# Reading the interface between an antibody Fv and a TfoX domain protein

The target is a TfoX N-terminal domain-containing protein from Bacteroidota. Its site is a mostly helical surface with a few loop residues, mixing hydrophobic, polar and charged side chains.

Target sequence: MAYDEDLEKRLDAALNVFQKSISNYLSKKKMFGGLAIMYKGKMTVGIVKNDLMVRVVEGKMKDILKMDSVRPMDFTNRPLKEFIYVSSDGFKTEEELQNWIELGIEHAQNKLKQ

The binder is an antibody Fv, starting from: VH: QVQLQESGPGLVKPSETLSLTCTVSGFPIWFLRWHWVRQAPGKGLEWLGVISTDGSSSYNTPFTSRLTISVDTSKNQFSLKLSSVTAADTAVYYCARKTLFLGLHWGQGTLVTVSS VL: EIVLTQSPDFQSVTPKEKVTITCRASQSIGDDLHWYQQKPDQSPKLLIKHAYTLQSGIPSRFSGSGSGTDFTLTINSLEAEDAATYYCQQGLSDPWTFGQGTKLEIK

Computed backbone of the complex, before any changes:
């Protein structure tokens, strides 16, 4: 149930650097026992306990899963193809956190085009 | 901070291949799209192409037959090869990264002269 | 391909006056519009990214506005050193495209 409130503060600060055409459509929602950031109704990134949860376009998953700090989300019978968890080693800096958020927003924008 | 630095020969003979490398520091190259742009003397800026980490690339129409962009994730570098060059290919060449919303980063540029 | 059309092509301006340069995109590009200043025999210098974000080290007399298709670069109280050619650029879609430029001279 609980999620890292300090990470939420970092996430809030990172979202403030996004351009208005993005930030005007962001909202928070509690889900998966954690927190999710929604872009026009599509989940982008979230916090589950101390980890980031990120939606990543399928074409980037193979390369991203090579990172030591990344693991697939597999809470069903099979891994979800477009979801990952990122441990804190993968977002030590604010720039790293911002880049994960961008990947989540990219996924949401891609879905909205479909 | 992300930094991009172009390197390669400043002089290339006509009909040969122009080859440049962009070294990226401060960020892993393998997430995003990486661009090449040039500016000929007295001319405007011209986008050459882009590569993603999956090896997919997109080239500006005039260059599709002569241009290859490649990536080496182990060296955190991406490269440009432009074959069959002429004097019209003399330009300052820039590598660049643009994220969707946060960053627009350019290298300092490197002059390549095509001359006998 | 997204065409960017700048206006005017050329402007002669008195120091300390306000200058406005426009850039019109052939289709919506949101706020993915960037402004560059280029002085003779120099590389282009990024002034403003994402329509309105001033680059570090750029004087506050420069500002940008707009979204969608219509964008404006403003110089409040022109200085002699601002004589240059100004370009807009979109990076939303491939190929990136650039405006034709606006040459700014001092009267």
């Amino acid at each position: 149930m609980a999620y890292d409130e300090d990470l939420e503060k970092r996430l809030d600060a990172a979202l403030n650097v996004f351009q208005k055409s993005i930030s005007n459509y962001l909202s928070k929602k509690k889900m998966f026992g954690g927190l999710a950031i929604m872009y026009k109704g599509k989940m982008t990134v979230g916090i589950v306990k101390n980890d980031l949860m990120v939606r990543v376009v399928e074409g980037k998953m193979k390369d991203i899963l090579k990172m030591d700090s990344v693991r697939p989300m597999d809470f069903t019978n099979r891994p979800l193809k477009e979801f990952i968890y990122v441990s804190s080693d993968g977002f030590k800096t604010e720039e790293e956190l911002q880049n994960w958020i961008e990947l989540g927003i990219e996924h949401a924008q891609n879905k909205l085009k479909q | 901070q992300v930094q991009l630095q172009e390197s390669g020969p400043g002089l290339v003979k006509p009909s040969e291949t122009l080859s440049l490398t962009c070294t990226v520091s401060g960020f892993p190259i393998w997430f995003l799209r990486w661009h090449w742009v040039r500016q000929a003397p007295g001319k405007g800026l011209e986008w050459l192409g882009v590569i993603s980490t999956d090896g997919s690339s997109s080239y500006n129409t005039p260059f599709t037959s002569r241009l290859t962009i490649s990536v080496d994730t182990s060296k955190n570098q991406f490269s440009l090869k432009l074959s069959s060059v002429t004097a019209a290919d003399t330009a300052v060449y820039y590598c660049a990264r643009k994220t969707l919303f946060l960053g627009l980063h350019w290298g300092q540029g490197t002059l390549v002269t095509v001359s006998s | 391909e997204i065409v960017l059309t700048q206006s005017p092509d050329f402007q002669s301006v008195t120091p300390k006056e306000k200058v406005t340069i426009t850039c019109r995109a052939s289709q919506s590009i949101g706020d993915d519009l960037h402004w560059y200043q280029q002085k003779p025999d120099q590389s282009p210098k990024l002034l403003i990214k994402h329509a309105y974000t001033l680059q570090s080290g750029i004087p506050s007399r420069f500002s940008g506005s707009g979204s969608g298709t219509d964008f404006t670069l403003t110089i409040n109280s022109l200085e002699a050193e601002d004589a240059a050619t100004y370009y807009c650029q979109q990076g939303l879609s491939d190929p990136w495209t650039f405006g034709q430029g606006t040459k700014l001279e001092i009267k």

Structures and binding changes alike come from computer prediction, and none is measured. Binder residues are marked VH or VL and numbered sequentially along each chain. Each step mutates the parent, meaning the best design so far, and is judged against it.

## The CDR loops around target E102, K20 and M67

Step 1. Is VH T99D a gain, a loss or a wash?

Prediction: A loss. In CDR-H3, VH T99 hydrogen-bonds to target E102 and rests against it. With aspartate, the binder cannot be placed reliably. Repulsion between two carboxylates is a plausible cause.

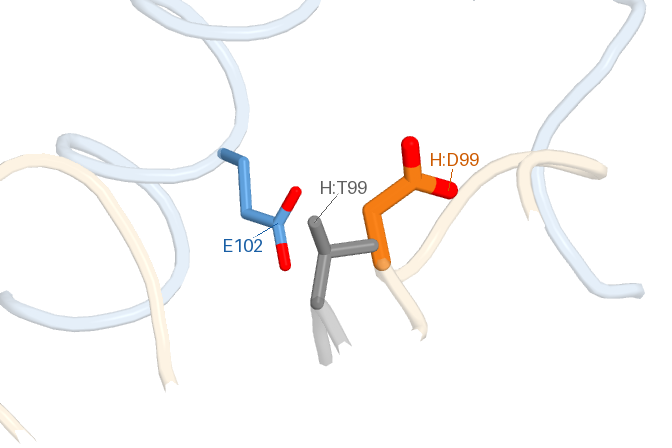
VH T99D beside target E102, with the old side chain in gray, the new one in orange and target residues in blue. Here and below, any dashes link polar atoms that lie close in one sampled model; the text follows the consensus of the predictions, so the two can differ.

Step 2. Does VL Y52T help or harm binding?

Prediction: Neither, really. VL Y52, in CDR-L2, lies against target K20 and hydrogen-bonds to its backbone. The shorter threonine makes no lasting contact, which suggests that these interactions are dispensable.

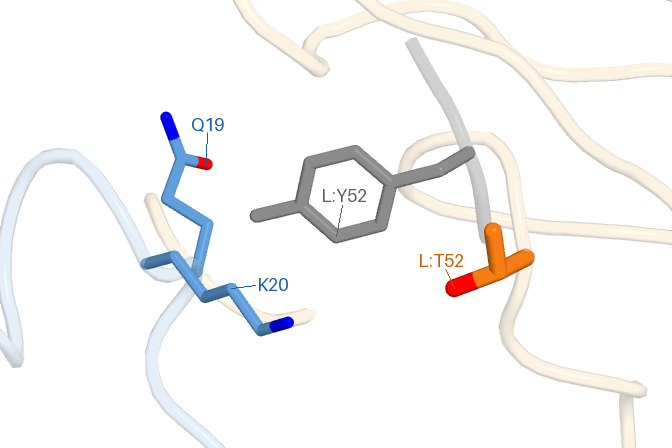
VL Y52T with target Q19 and K20.

Step 3. What happens to binding in the VH W30F variant?

Prediction: It likely goes up. In CDR-H1, tryptophan touches only target M67, whereas phenylalanine meets D63, I64 and M67 and makes a backbone hydrogen bond to K60. Elsewhere, VH F31 gains contact with target N99, VH D54 reaches V57, and VH S52 hydrogen-bonds to K60. The smaller ring may seat better on this largely hydrophobic patch. This variant becomes the parent.

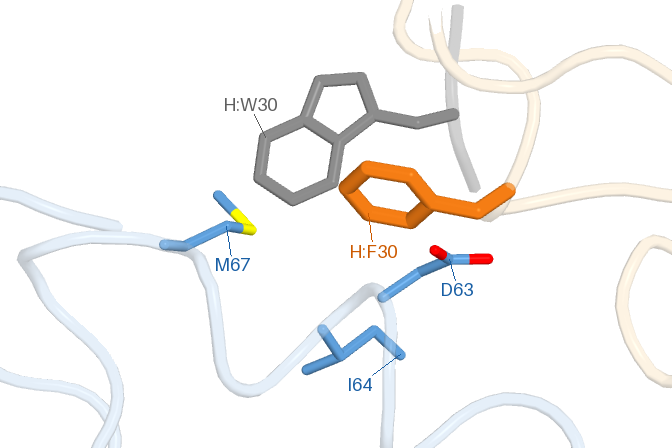
VH W30F with target D63, I64 and M67.

Step 4. What does VH K98H mean for target engagement?

Prediction: Probably weaker engagement. In the parent, VH K98 of CDR-H3 hydrogen-bonds to target Q19, while histidine only grazes E102. The bonds from VH S52 to target K60 and from VL D32 to Q19 also go, although VL D31 gains bonds to Q19 and S21. The cost may lie in this wider rearrangement.

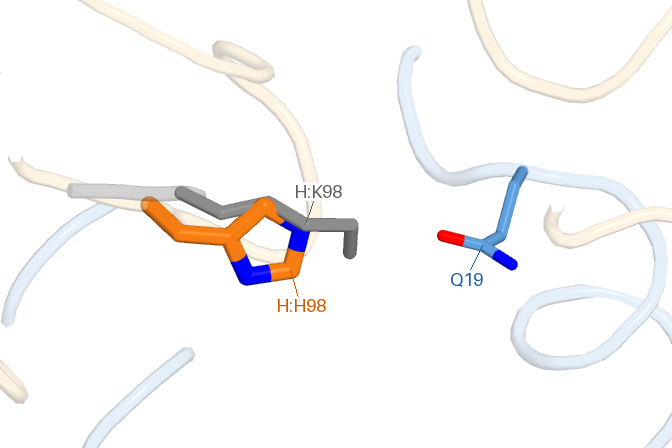
VH K98H with target Q19.

## CDR-H1 and CDR-H2 around target K60

Step 5. A quick check on VH F30E: gain, loss or wash?

Prediction: A large loss. The phenylalanine lies against target D63, I64 and M67, and the glutamate variant has no dependable placement. A carboxylate probably suits neither the two hydrophobic side chains nor the acidic one.

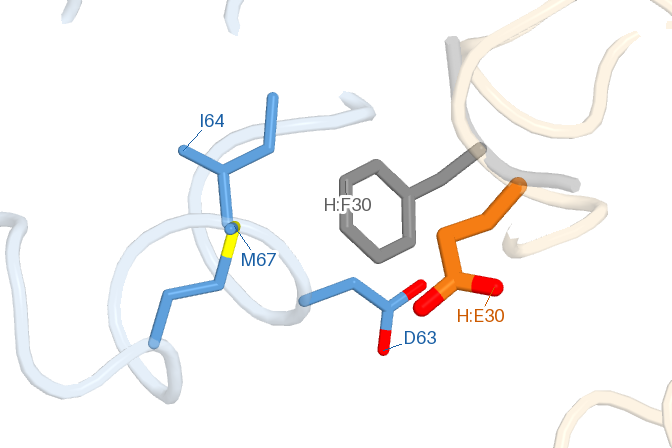
VH F30E, laid onto the parent's pose, with target D63, I64 and M67.

Step 6. Put plainly, does VH F31Q help or harm binding?

Prediction: It harms it greatly. This CDR-H1 ring sits against target N99, W100 and L103. Glutamine gives up those contacts and makes only a backbone hydrogen bond to target K60. The binder shifts, bringing VH P28 onto target M67 and taking VH L32 off E102, among other changes. The ring appears to anchor the loop on a hydrophobic surface that an amide covers poorly.

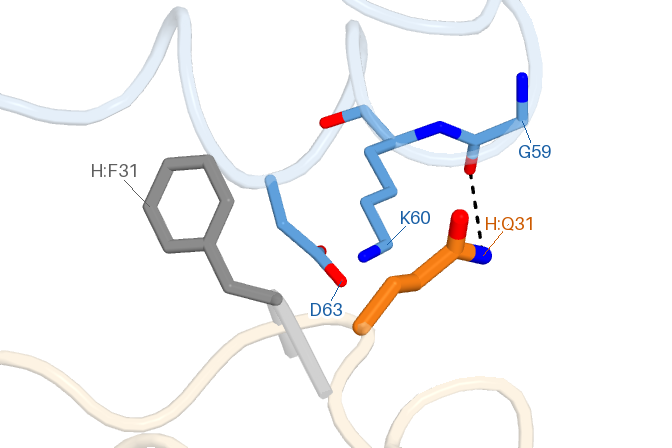
VH F31Q, with the parent laid onto the new pose, near target G59, K60 and D63.

Step 7. How does binding respond to VH D54S?

Prediction: It likely goes down. VH D54, in CDR-H2, fits against target V57, G59 and K60, despite the like charge of E106 nearby. Serine just brushes G59, and the bond from VH S52 to K60 disappears. Lost packing seems to outweigh any relief from repulsion.

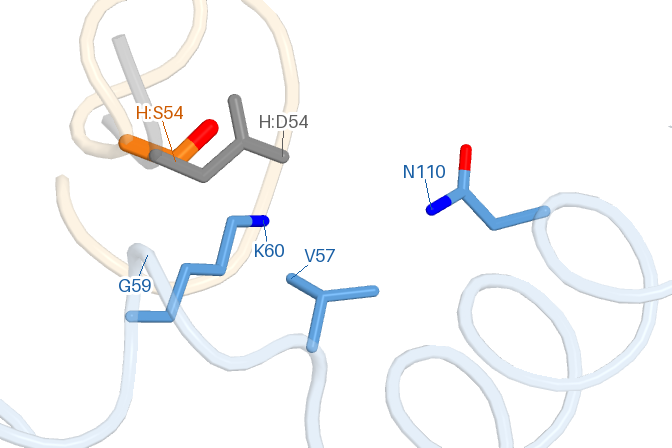
VH D54S with target V57, G59, K60 and N110.

## CDR-H3 facing target Q19

Step 8. What is the consequence of VH K98Y for target engagement?

Prediction: Probably no change. Tyrosine drops the lysine's hydrogen bond to target Q19 and finds no consistent partner. However, VL H50 now bonds to Q19 and VH F101 gains contact with target E102, which may compensate. The parent keeps its lysine.

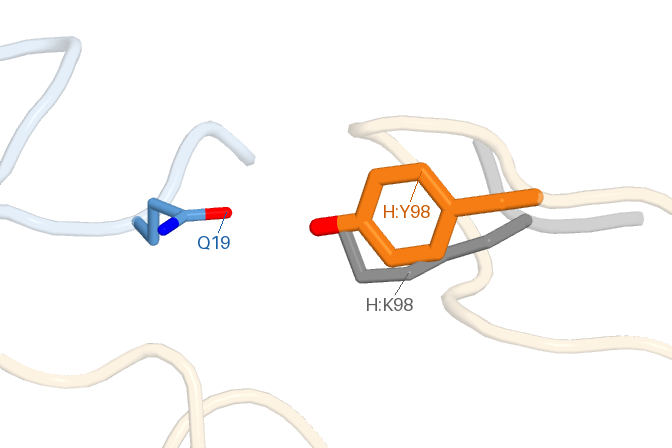
VH K98Y with target Q19.

Step 9. Does VH K98D come out as a gain, a loss or a wash?

Prediction: A large loss. A short, negative side chain replaces the long, positive one that reaches target Q19, and the model settles on no reliable complex. Since tyrosine is tolerated, the missing bond is an unlikely explanation. An acid in the vicinity of target E102 is a likelier one.

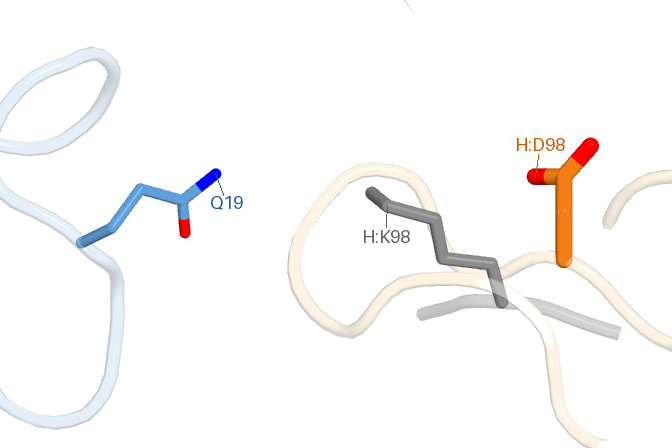
VH K98D with target Q19.

## CDR-H2 between target K60 and E106

Step 10. Is binding helped or harmed by VH D54E?

Prediction: Harmed. Glutamate keeps the contacts with target G59 and K60 and adds a salt bridge to K60, but it leaves V57 and remains near E106. VH F30 loses its backbone bond to K60, and framework residue VH T73 comes away from target D63. The extra length may disturb the surrounding fit by more than the salt bridge repays.

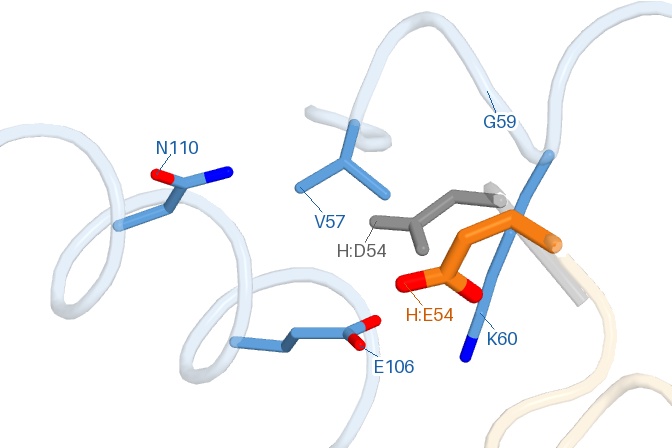
VH D54E with target V57, G59, K60, E106 and N110.

Step 11. What becomes of binding with VH T53E?

Prediction: It likely falls sharply. The threonine lightly touches target G59 and K60, and with glutamate the binder's position is uncertain. Crowding or repulsion from target E106 could be responsible, but there are no trustworthy new contacts to judge by.

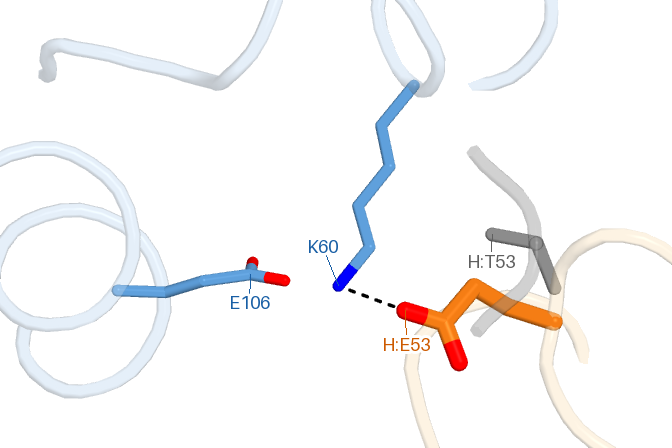
VH T53E with target K60 and E106.

## From target F18 and Q19 across to E106

Step 12. How does VL H50Y affect target engagement?

Prediction: Probably no change. Histidine and tyrosine both lean on target Q19 from CDR-L2, so either flat ring seems adequate. The histidine stays.

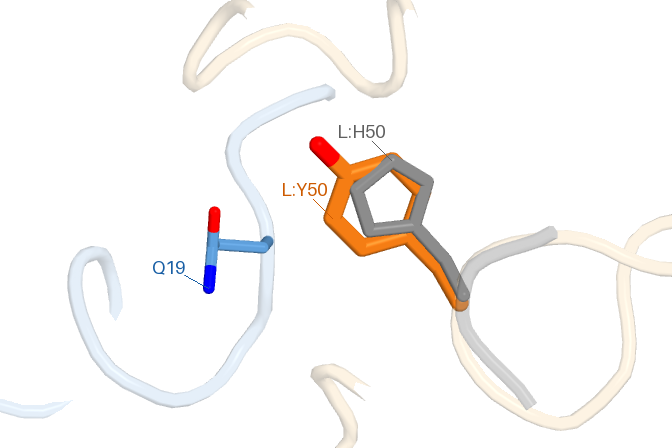
VL H50Y with target Q19.

Step 13. Gain, loss or wash for VH T99L?

Prediction: A large loss. In this parent, the threonine only skims target Q19 and E102, and leucine likewise skims N99 and E102. Nearby, VH L32 leaves target E102, VH S52 loses its bond to K60, and VL H50 replaces VH K98 in bonding to Q19. The bulkier side chain may unsettle the loops. With aspartate also disfavored, the position seems to suit something small and uncharged.

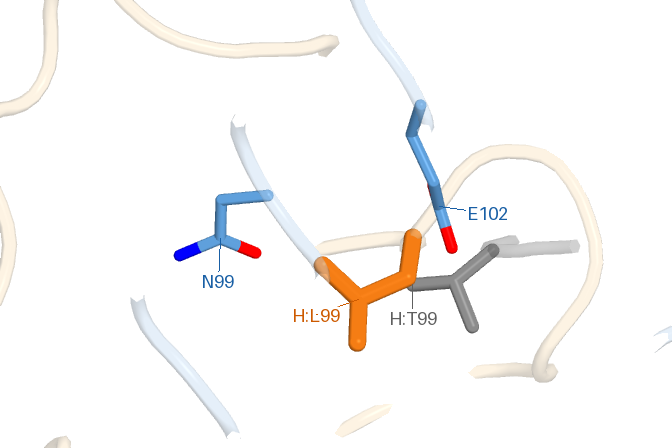
VH T99L with target N99 and E102.

Step 14. Does VH F101S help binding or harm it?

Prediction: Neither, really. This CDR-H3 phenylalanine spreads over target A14, V17, F18, Q98 and I101. Serine retains only F18, while VL Y52 gains contact with target K20. The ring's broad footprint apparently brings little net benefit, but the parent is unchanged.

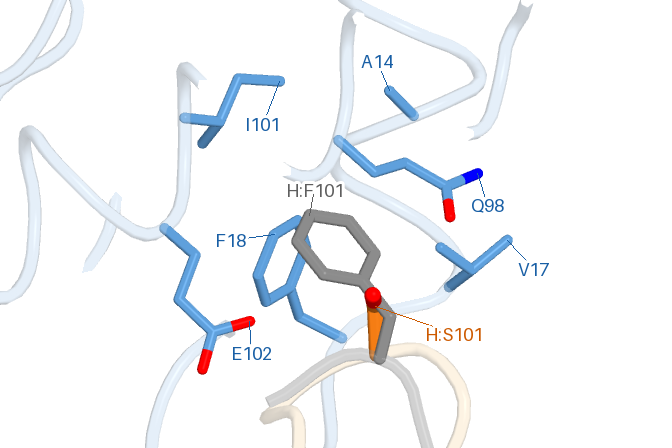
VH F101S with target A14, V17, F18, Q98, I101 and E102.

Step 15. What happens to binding with VH S52D?

Prediction: It likely drops a long way. In CDR-H2, the serine's hydrogen bond to target K60 becomes a salt bridge, but the new carboxylate sits near target E106. VH F30 loses its backbone bond to K60, and VH D54 moves away from both V57 and E106. Repulsion and a disturbed loop fit probably outweigh the new charge pair.

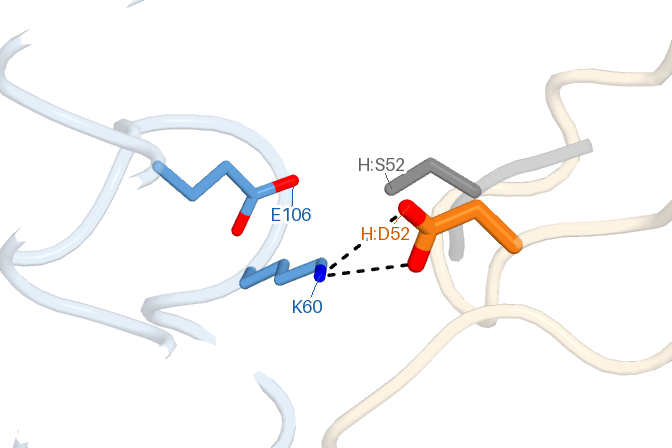
VH S52D with target K60 and E106.

Step 16. What follows from VH F101V for target engagement?

Prediction: Probably stronger engagement. Valine holds on to target V17, F18 and Q98 while releasing A14 and I101, and VH S52 loses its bond to K60. The contacts alone do not explain the gain. A compact hydrophobic group may fit more easily than phenylalanine while covering the patch better than serine. The mutation joins VH W30F in the parent.

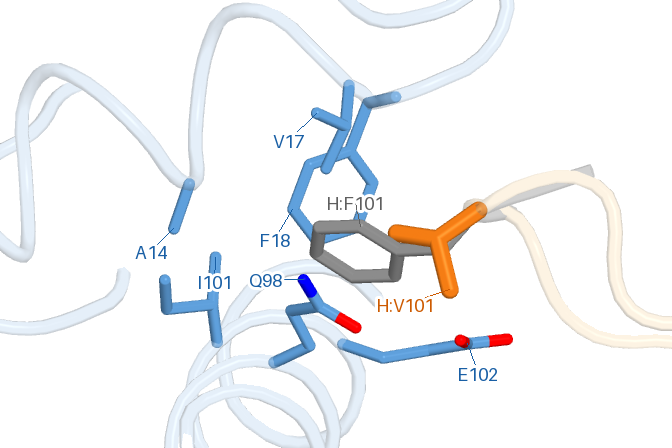
VH F101V with target A14, V17, F18, Q98, I101 and E102.

Step 17. Is VL G30I a gain, a loss or a wash?

Prediction: A gain. The CDR-L1 glycine has no persistent contact with the target, whereas isoleucine rests on target S21. It plausibly extends the interface, and it may also stiffen the loop. The mutation is kept.

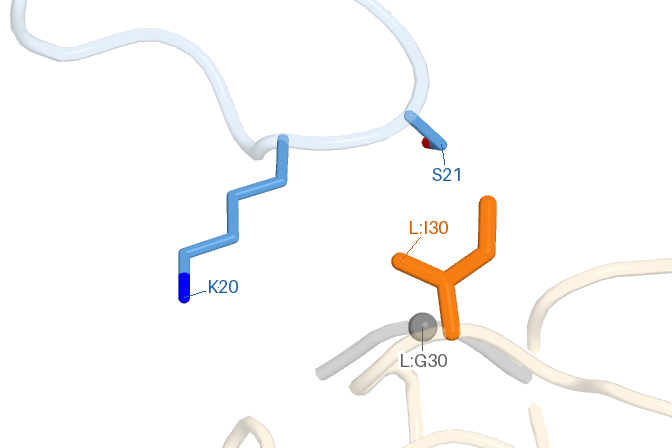
VL G30I with target K20 and S21.

## The interface as a whole

The best design combines VH W30F/F101V with VL G30I. It is predicted to bind far better than the starting Fv, and its interface is modelled with confidence.

Its sequence: VH: QVQLQESGPGLVKPSETLSLTCTVSGFPIFFLRWHWVRQAPGKGLEWLGVISTDGSSSYNTPFTSRLTISVDTSKNQFSLKLSSVTAADTAVYYCARKTLVLGLHWGQGTLVTVSS VL: EIVLTQSPDFQSVTPKEKVTITCRASQSIIDDLHWYQQKPDQSPKLLIKHAYTLQSGIPSRFSGSGSGTDFTLTINSLEAEDAATYYCQQGLSDPWTFGQGTKLEIK

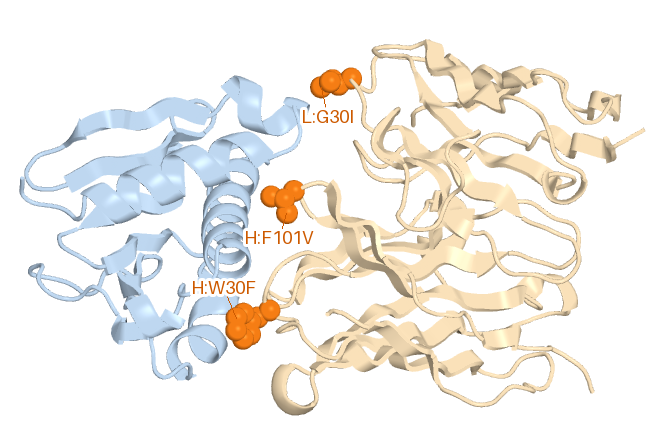
The whole complex, with the target in pale blue, the binder in pale orange and the side chains changed by VH W30F/F101V and VL G30I as orange spheres.

The predictions favor hydrophobic side chains of well-matched size. Phenylalanines at VH 30 and VH 31 cover target I64 and M67, and W100 and L103, respectively. Valine at VH 101 suits target V17 and F18, and isoleucine at VL 30 reaches S21. VH L100, never varied here, lies against target F18, I22 and I105 and makes backbone hydrogen bonds to Q19 and E102.

Among the polar positions, the predictions favor keeping VH S52, T53, D54 and T99, all short side chains. There is more latitude near target Q19 and K20, where tyrosine at VH 98 or VL 50, or threonine at VL 52, makes little difference.

They argue against glutamine at VH 31, histidine at VH 98, leucine at VH 99, and shortening or lengthening VH D54. Most consistently, they disfavor new acids at VH 30, 52, 53, 98 and 99, on loops facing target D63, E102 and E106, even when a salt bridge to K60 is available.